# Substitutions in a minibinder against NADPH-dependent 7-cyano-7-deazaguanine reductase

The target was NADPH-dependent 7-cyano-7-deazaguanine reductase, an enzyme of queuosine biosynthesis.

Target sequence: MKKDLLELFDNSFPDRDYTIEIVNAEFTSVCPKTGLPDFGTITIRYVPDKSCIELKSLKYYFLEFRNAGIFYENITNRILDDLVTLLQPRSLSVITEWRARGGITETVSVNYSQTL

Starting binder sequence: SARARRNKIILRELEEIMRALLAAVAEQEPELYEEYKRIWEEILENYRRWFEEDGAQADREEAEERRFGGGRHHQ

Predicted starting complex, target first:
């Protein structure tokens, strides 16, 4: 599974909430309807609990989508599900911004919070 | 190193994907071809640069393991 590539390291500051923001402006996949390339910027924002994401592994994880024909909405939700399952953060959001043809752009946003 | 070799394979695959997808763009949306080509070339160049650094780091790590005895080399 693609999430098997993800690696974690311990959060050394578990007694406070702080936000980590990770931006990948070089995300690419394939449109399942047209077979043409899709280009996107993925923003991950999260408040760690016990673990943080190791960034090199995350880059390889994103690369596994390079030839995947998956709709934008499903890519965004799948990334959220994979990260939440592995990381178990206090909160996490995934925002994807997609270049679209014909002057129409799409942004997809999905959020997770631990039990409040 | 194995990581450096894997990175070269991934980079070659990215180049093949780029060429195939740009050919599809040329056929289906030719007015977008030059824009998409520029975007892909920039992305590919950034990955090439990143993979070179990561592969060089992996080679350095492997050399350190040999020097300090990783348990697999006894000469």
């Amino acid at each position: 599974m693609k999430k098997d590539l993800l690696e974690l390291f311990d959060n050394s500051f578990p007694d406070r909430d702080y936000t980590i923001e990770i931006v990948n402006a070089e995300f690419t996949s394939v449109c399942p309807k047209t077979g043409l390339p899709d280009f996107g910027t993925i923003t991950i924002r999260y408040v760690p609990d016990k673990s943080c994401i190791e960034l090199k592994s995350l880059k390889y994880y994103f690369l596994e989508f390079r030839n995947a024909g998956i709709f934008y909405e499903n890519i965004t939700n799948r990334i959220l599900d994979d990260l939440v399952t592995l990381l178990q953060p206090r909160s996490l959001s995934v925002i994807t911004e997609w270049r679209a043809r014909g002057g129409i752009t799409e942004t997809v946003s999905v959020n997770y919070s631990q039990t409040l | 190193s194995a990581r450096a070799r894997r990175n070269k394979i991934i980079l070659r695959e990215l180049e093949e994907i780029m060429r195939a997808l740009l050919a599809a763009v040329a056929e289906q949306e030719p007015e977008l071809y030059e824009e998409y080509k520029r975007i892909w070339e920039e992305i590919l160049e950034n990955y090439r640069r990143w993979f070179e650094e990561d592969g060089a780091q992996a080679d350095r790590e492997e050399a350190e393991e040999r020097r300090f005895g990783g348990g697999r080399h006894h000469q």

The site on the target comprised a helical face bearing Lys56, Lys59, Tyr60, Leu63, Glu64 and Arg66, a strand surface around Val30, Pro37 and Phe39, and nearby loops. The 75-residue minibinder met it with two helices.

All structures were predicted, and changes in binding were computed from them rather than measured. Each design was built on the best one so far, the baseline, and compared with it.

## Threonine in place of Ala24

With threonine in place of Ala24, on the binder's first helix, predicted binding was about the same. Alanine only grazed the target's Gly35 and Leu36, and threonine added an equally faint contact with Thr34. The starting design remained the baseline.

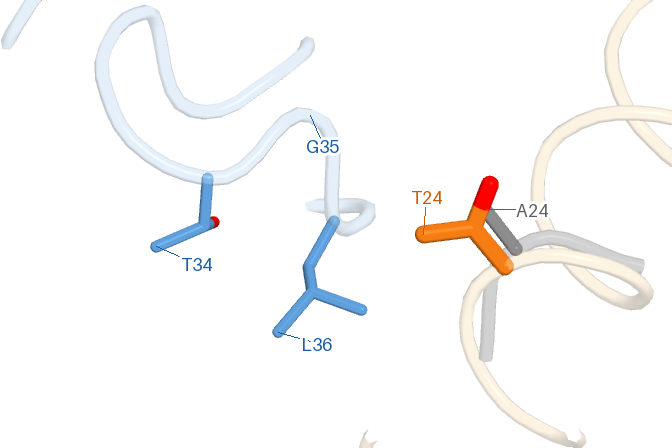
Threonine (orange) in place of the binder's Ala24 (gray), with target residues Thr34, Gly35 and Leu36 in blue. These views use one predicted model apiece and draw its polar contacts as dashes; the text counts only contacts that most of the models share.

## Glutamine in place of Leu21

The design with glutamine in place of Leu21 was predicted to bind more tightly and became the baseline. This first-helix leucine had rested on the target's Val30 and Pro37, whereas glutamine kept only Pro37. The binder's Trp40 and Ile43 also lost some packing, so the contacts did not explain the gain.

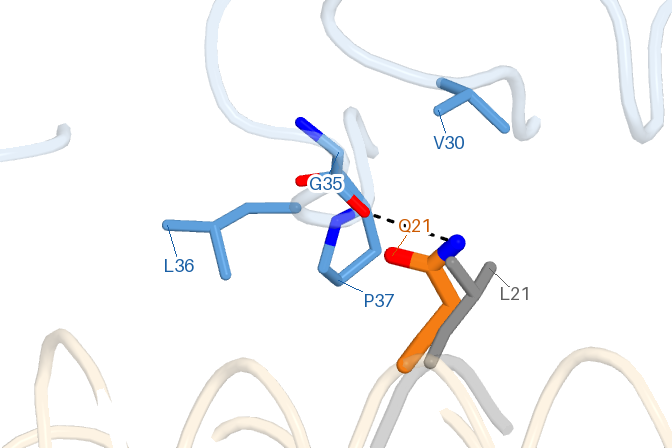
Glutamine in place of Leu21, beside the target's Val30 and Pro37.

## Glutamate in place of Ile39

Glutamate in place of Ile39, on the second helix, weakened predicted binding and was dropped. Isoleucine had lain against the target's Phe39 and Arg99. Glutamate could not be placed reliably, but a carboxylate would plausibly be a poorer partner for the phenyl ring.

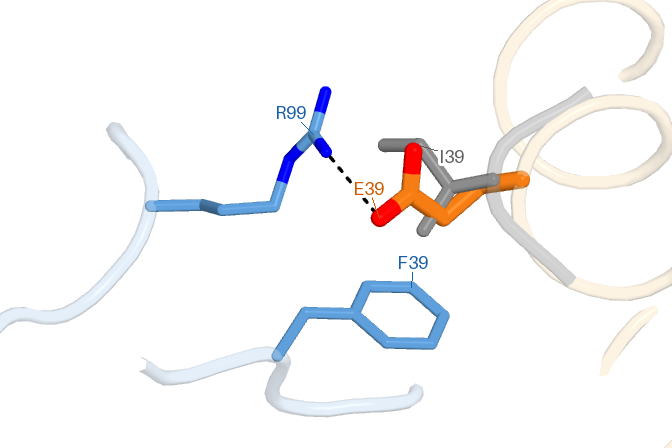
Glutamate in place of Ile39, with the target's Phe39 and Arg99.

## Arginine in place of Gln21

Arginine in place of Gln21 made little difference to predicted binding. It kept the contact with the target's Pro37 and added hydrogen bonds to Asn67 and the Arg66 backbone. Losses elsewhere may have offset these: the binder's Arg6 left target Tyr60, and its Gln28 lost a hydrogen bond to the backbone of target Thr34. Glutamine stayed.

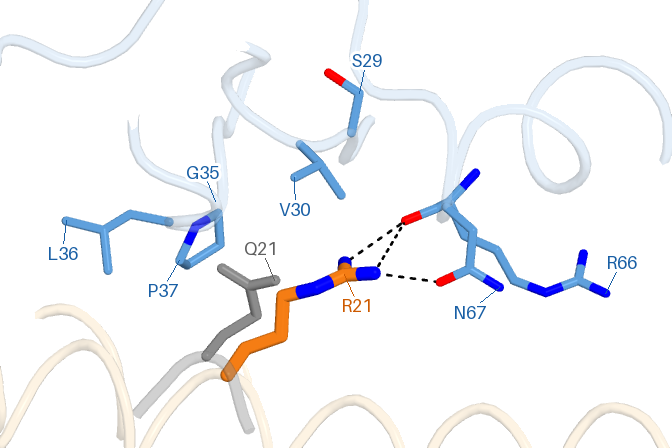
Arginine in place of Gln21, near the target's Pro37, Arg66 and Asn67.

## Lysine in place of Ile10 and phenylalanine in place of Trp50

Carrying lysine in place of Ile10 and phenylalanine in place of Trp50, the binder was predicted to bind much more tightly. On the first helix, position 10 exchanged packing against the target's Tyr60 for a salt bridge to Glu64. On the second, phenylalanine covered the target's Lys56, Lys59 and Tyr60, as tryptophan had. The binder's Gln21 also reached target Val30 and hydrogen-bonded to Asn67 and the Arg66 backbone.

The new charge pair was a plausible contributor, but neither substitution was tested alone. Both entered the baseline.

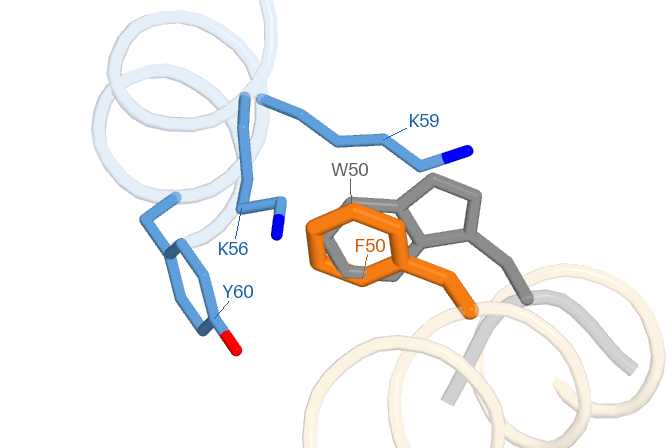
Phenylalanine in place of Trp50, with the target's Lys56, Lys59 and Tyr60.

## Aspartate in place of Tyr47

Aspartate in place of Tyr47, on the second helix, tightened predicted binding and was carried forward. Tyrosine had leaned on the target's Lys59 and Leu63; aspartate formed salt bridges with both Lys59 and Arg66. The binder's Trp40 gained contact with that arginine, while its Leu14 and Ile17 lost some packing. Between two basic side chains, a compact acid apparently offered more than a ring.

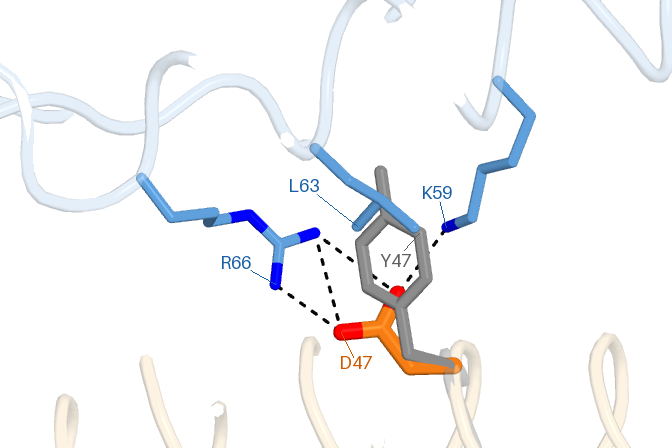
Aspartate in place of Tyr47, among the target's Lys59, Leu63 and Arg66.

## Leucine in place of Phe51

With leucine in place of Phe51, the design was predicted to bind more tightly, making it the new baseline. Both side chains touched the target's Tyr60 and Leu63. The differences lay further along the second helix, where the binder's Ile43 now reached target Thr28 and Arg66, and its Asp47 met target Leu63. The smaller hydrophobic residue may have let the helix settle closer.

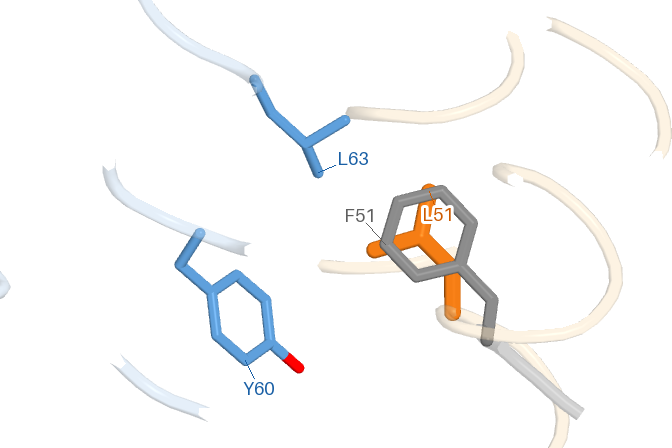
Leucine in place of Phe51, beside the target's Tyr60 and Leu63.

## Leucine in place of Ile39 and histidine in place of Leu51

Combining leucine in place of Ile39 with histidine in place of Leu51 gave far weaker predicted binding, and neither was kept. Leu39 preserved the contacts with the target's Phe39 and Arg99, but His51 scarcely reached target Tyr60 and Leu63. The packing recently gained by the binder's Ile43 and Asp47 also vanished. This cast suspicion on the more polar histidine, although the two effects could not be separated.

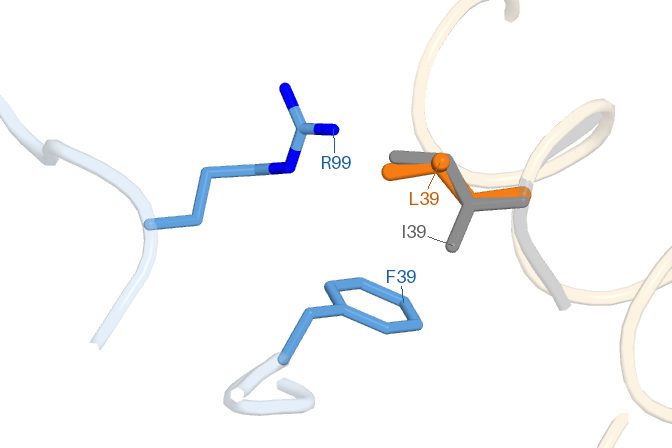
Leucine in place of Ile39, with the target's Phe39 and Arg99.

## Glutamate in place of Asp47 and lysine in place of Asp54

The design with glutamate in place of Asp47 and lysine in place of Asp54 was predicted to bind much more weakly. In the baseline, Asp47 bridged the target's Lys59 and Arg66, while Asp54 paired with target Lys56 and hydrogen-bonded to Tyr60. Neither new side chain could be positioned with confidence. Charge reversal beside Lys56 probably hurt, and the longer acid may have fitted poorly too. Both aspartates stayed.

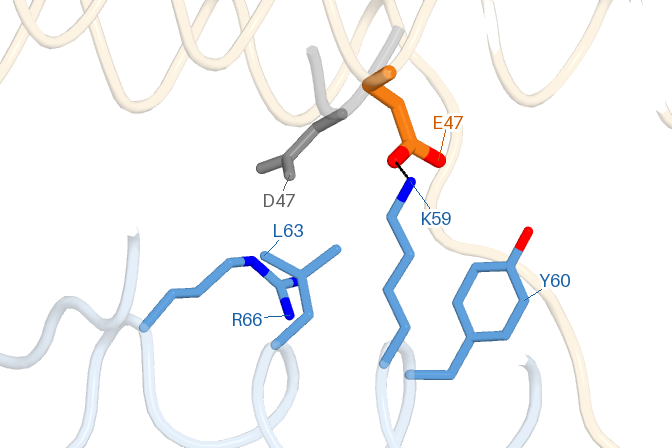
Glutamate in place of Asp47, near the target's Lys59, Leu63 and Arg66.

## Tryptophan in place of Asp47

Predicted binding fell sharply with tryptophan in place of Asp47, which was discarded. Like the original tyrosine, it lay against the target's Lys59 and Leu63 but could form neither salt bridge. Target Arg66 also lost its packing with the binder's Trp40 and Ile43 and now had the binder's positive Lys10 nearby. Both aromatic variants thus suggested that negative charge mattered here.

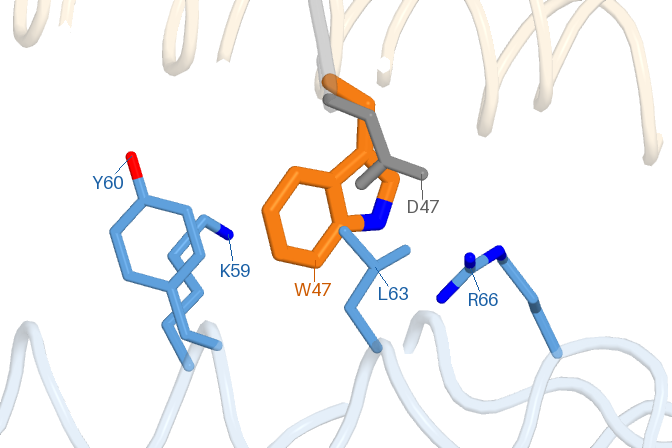
Tryptophan in place of Asp47, with the target's Lys59, Leu63 and Arg66.

## Histidine in place of Asn7

With histidine in place of Asn7, on the first helix, the binder was predicted to bind more weakly. Asparagine both hydrogen-bonded to the target's Tyr60 and nestled against it. Histidine kept only the hydrogen bond, and the binder's Ile43 lost contacts, hinting that a ring fitted less snugly. Asparagine was retained.

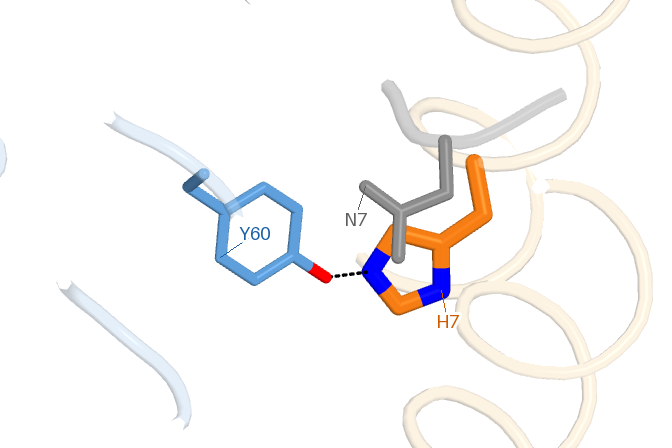
Histidine in place of Asn7, beside the target's Tyr60.

## Glutamate in place of Arg5

Glutamate in place of Arg5 left predicted binding essentially unchanged. Neither residue at this first-helix position made lasting contact with the target, which probably explained why reversing the charge mattered so little. The baseline stood.

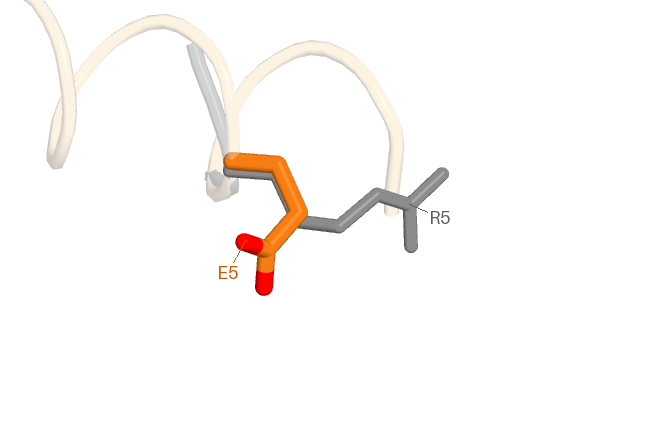
Glutamate in place of Arg5, with no target residue near enough to show.

## Aspartate in place of Glu35

A design with aspartate in place of Glu35, on the second helix, was predicted to bind about as tightly as the baseline and was not adopted. Glutamate had formed a salt bridge with the target's Arg99, which the shorter acid hardly reached. That pairing with a loop residue seemed to contribute little.

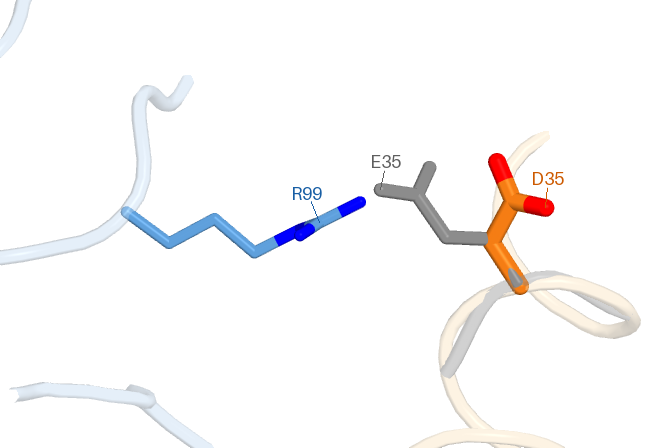
Aspartate in place of Glu35, near the target's Arg99.

## Tyrosine in place of Asn7

Tyrosine in place of Asn7 weakened predicted binding and was set aside. It merely brushed the target's Tyr60, giving up both asparagine's hydrogen bond and its packing, while the binder's Leu51 lost target Leu63. Together with the histidine result, this suggested that the position suited a small polar side chain.

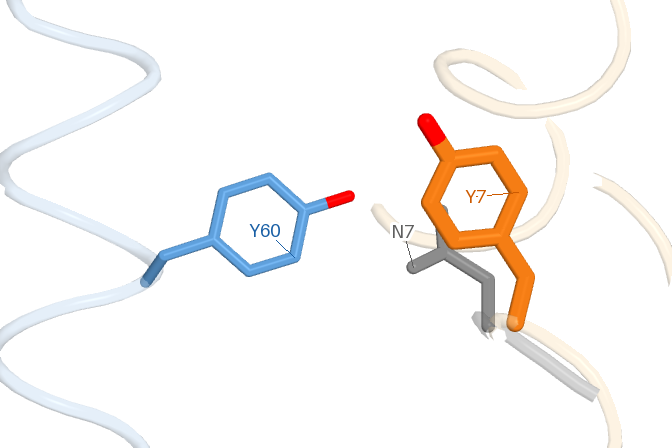
Tyrosine in place of Asn7, with the target's Tyr60.

## Tyrosine in place of Gln21

With tyrosine in place of Gln21, the design was predicted to bind far more weakly. The ring still covered the target's Val30 and Pro37, but the hydrogen bonds to Asn67 and the Arg66 backbone disappeared, as did some second-helix packing. Glutamine and arginine could each make those bonds in at least one design, whereas leucine and tyrosine made neither, suggesting a preference for a flexible hydrogen-bond donor. Glutamine remained.

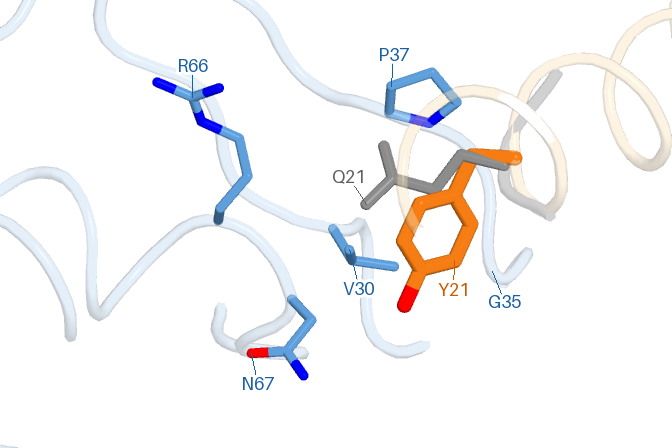
Tyrosine in place of Gln21, among the target's Val30, Pro37, Arg66 and Asn67.

## Phenylalanine in place of Ala24

Phenylalanine in place of Ala24 had no clear effect on predicted binding. It made fuller contact than alanine with the target's Gly35 and Leu36, but the binder's Gln21 lost target Pro37, and its Gln28 lost target Thr34 and Leu36. Gains and losses may have cancelled, and alanine stayed.

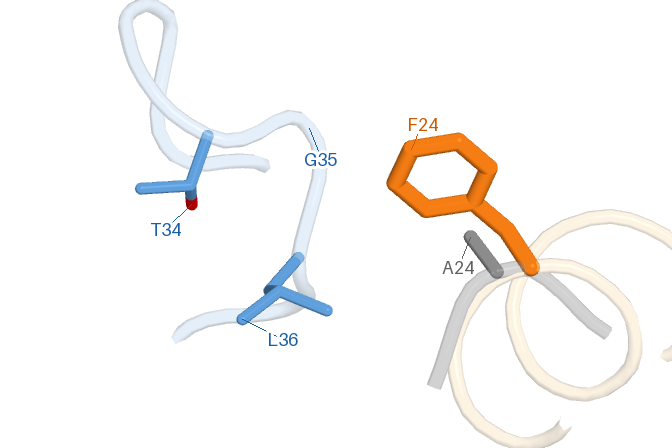
Phenylalanine in place of Ala24, beside the target's Thr34, Gly35 and Leu36.

## Histidine in place of Asn46

Predicted binding held steady with histidine in place of Asn46, on the second helix. Both residues hydrogen-bonded to the target's Glu26 and rested against it, so histidine appeared to do the same job. The baseline was unchanged.

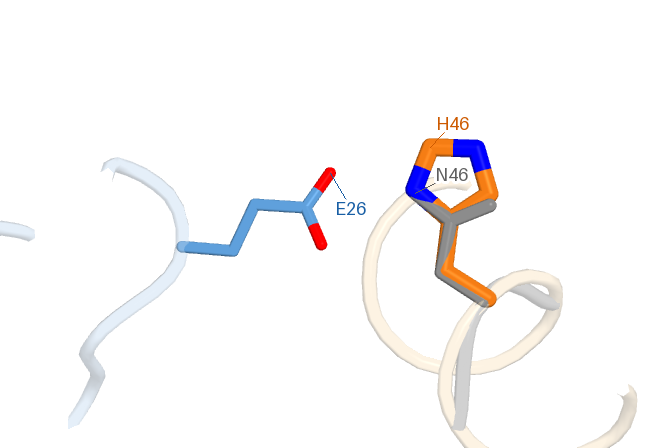
Histidine in place of Asn46, with the target's Glu26.

## The best design

The best design carried glutamine in place of Leu21, lysine in place of Ile10, phenylalanine in place of Trp50, aspartate in place of Tyr47 and leucine in place of Phe51. It was predicted to bind much more tightly than the start, and its interface was modelled with confidence.

Final binder sequence: SARARRNKIKLRELEEIMRAQLAAVAEQEPELYEEYKRIWEEILENDRRFLEEDGAQADREEAEERRFGGGRHHQ

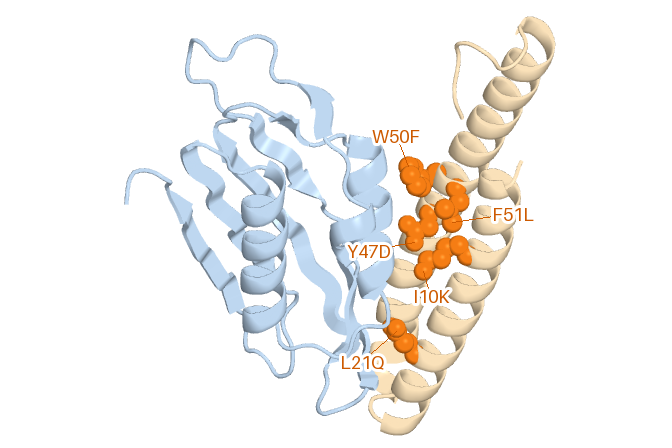
The final complex, with the target pale blue, the binder pale orange and the substituted side chains as orange spheres.

## What this target wants from a binder

Along the target's helical face, the predictions favored complementary charges around a hydrophobic center. The clearest case was the binder's Asp47, between target Lys59 and Arg66. Its Lys10 and Asp54 paired with target Glu64 and Lys56, respectively, though neither position was varied alone. Over target Tyr60 and Leu63, leucine was preferred to phenylalanine at binder position 51, accompanied by an aromatic residue at 50 and a small amide at 7.

Toward the strands, the favored designs kept the binder's hydrophobic Ile39 on target Phe39, alongside the binder's Tyr36, Trp40 and Ile43, which were never varied. Binder position 21 did best with a flexible polar side chain able to reach target Asn67 and the Arg66 backbone.

The predictions argued against aromatic rings at binder positions 7, 21 and 47, glutamate at 39, and the combinations of Leu39 with His51 and Glu47 with Lys54. Positions 5, 24, 35 and 46 tolerated the substitutions tried, with no clear predicted gain.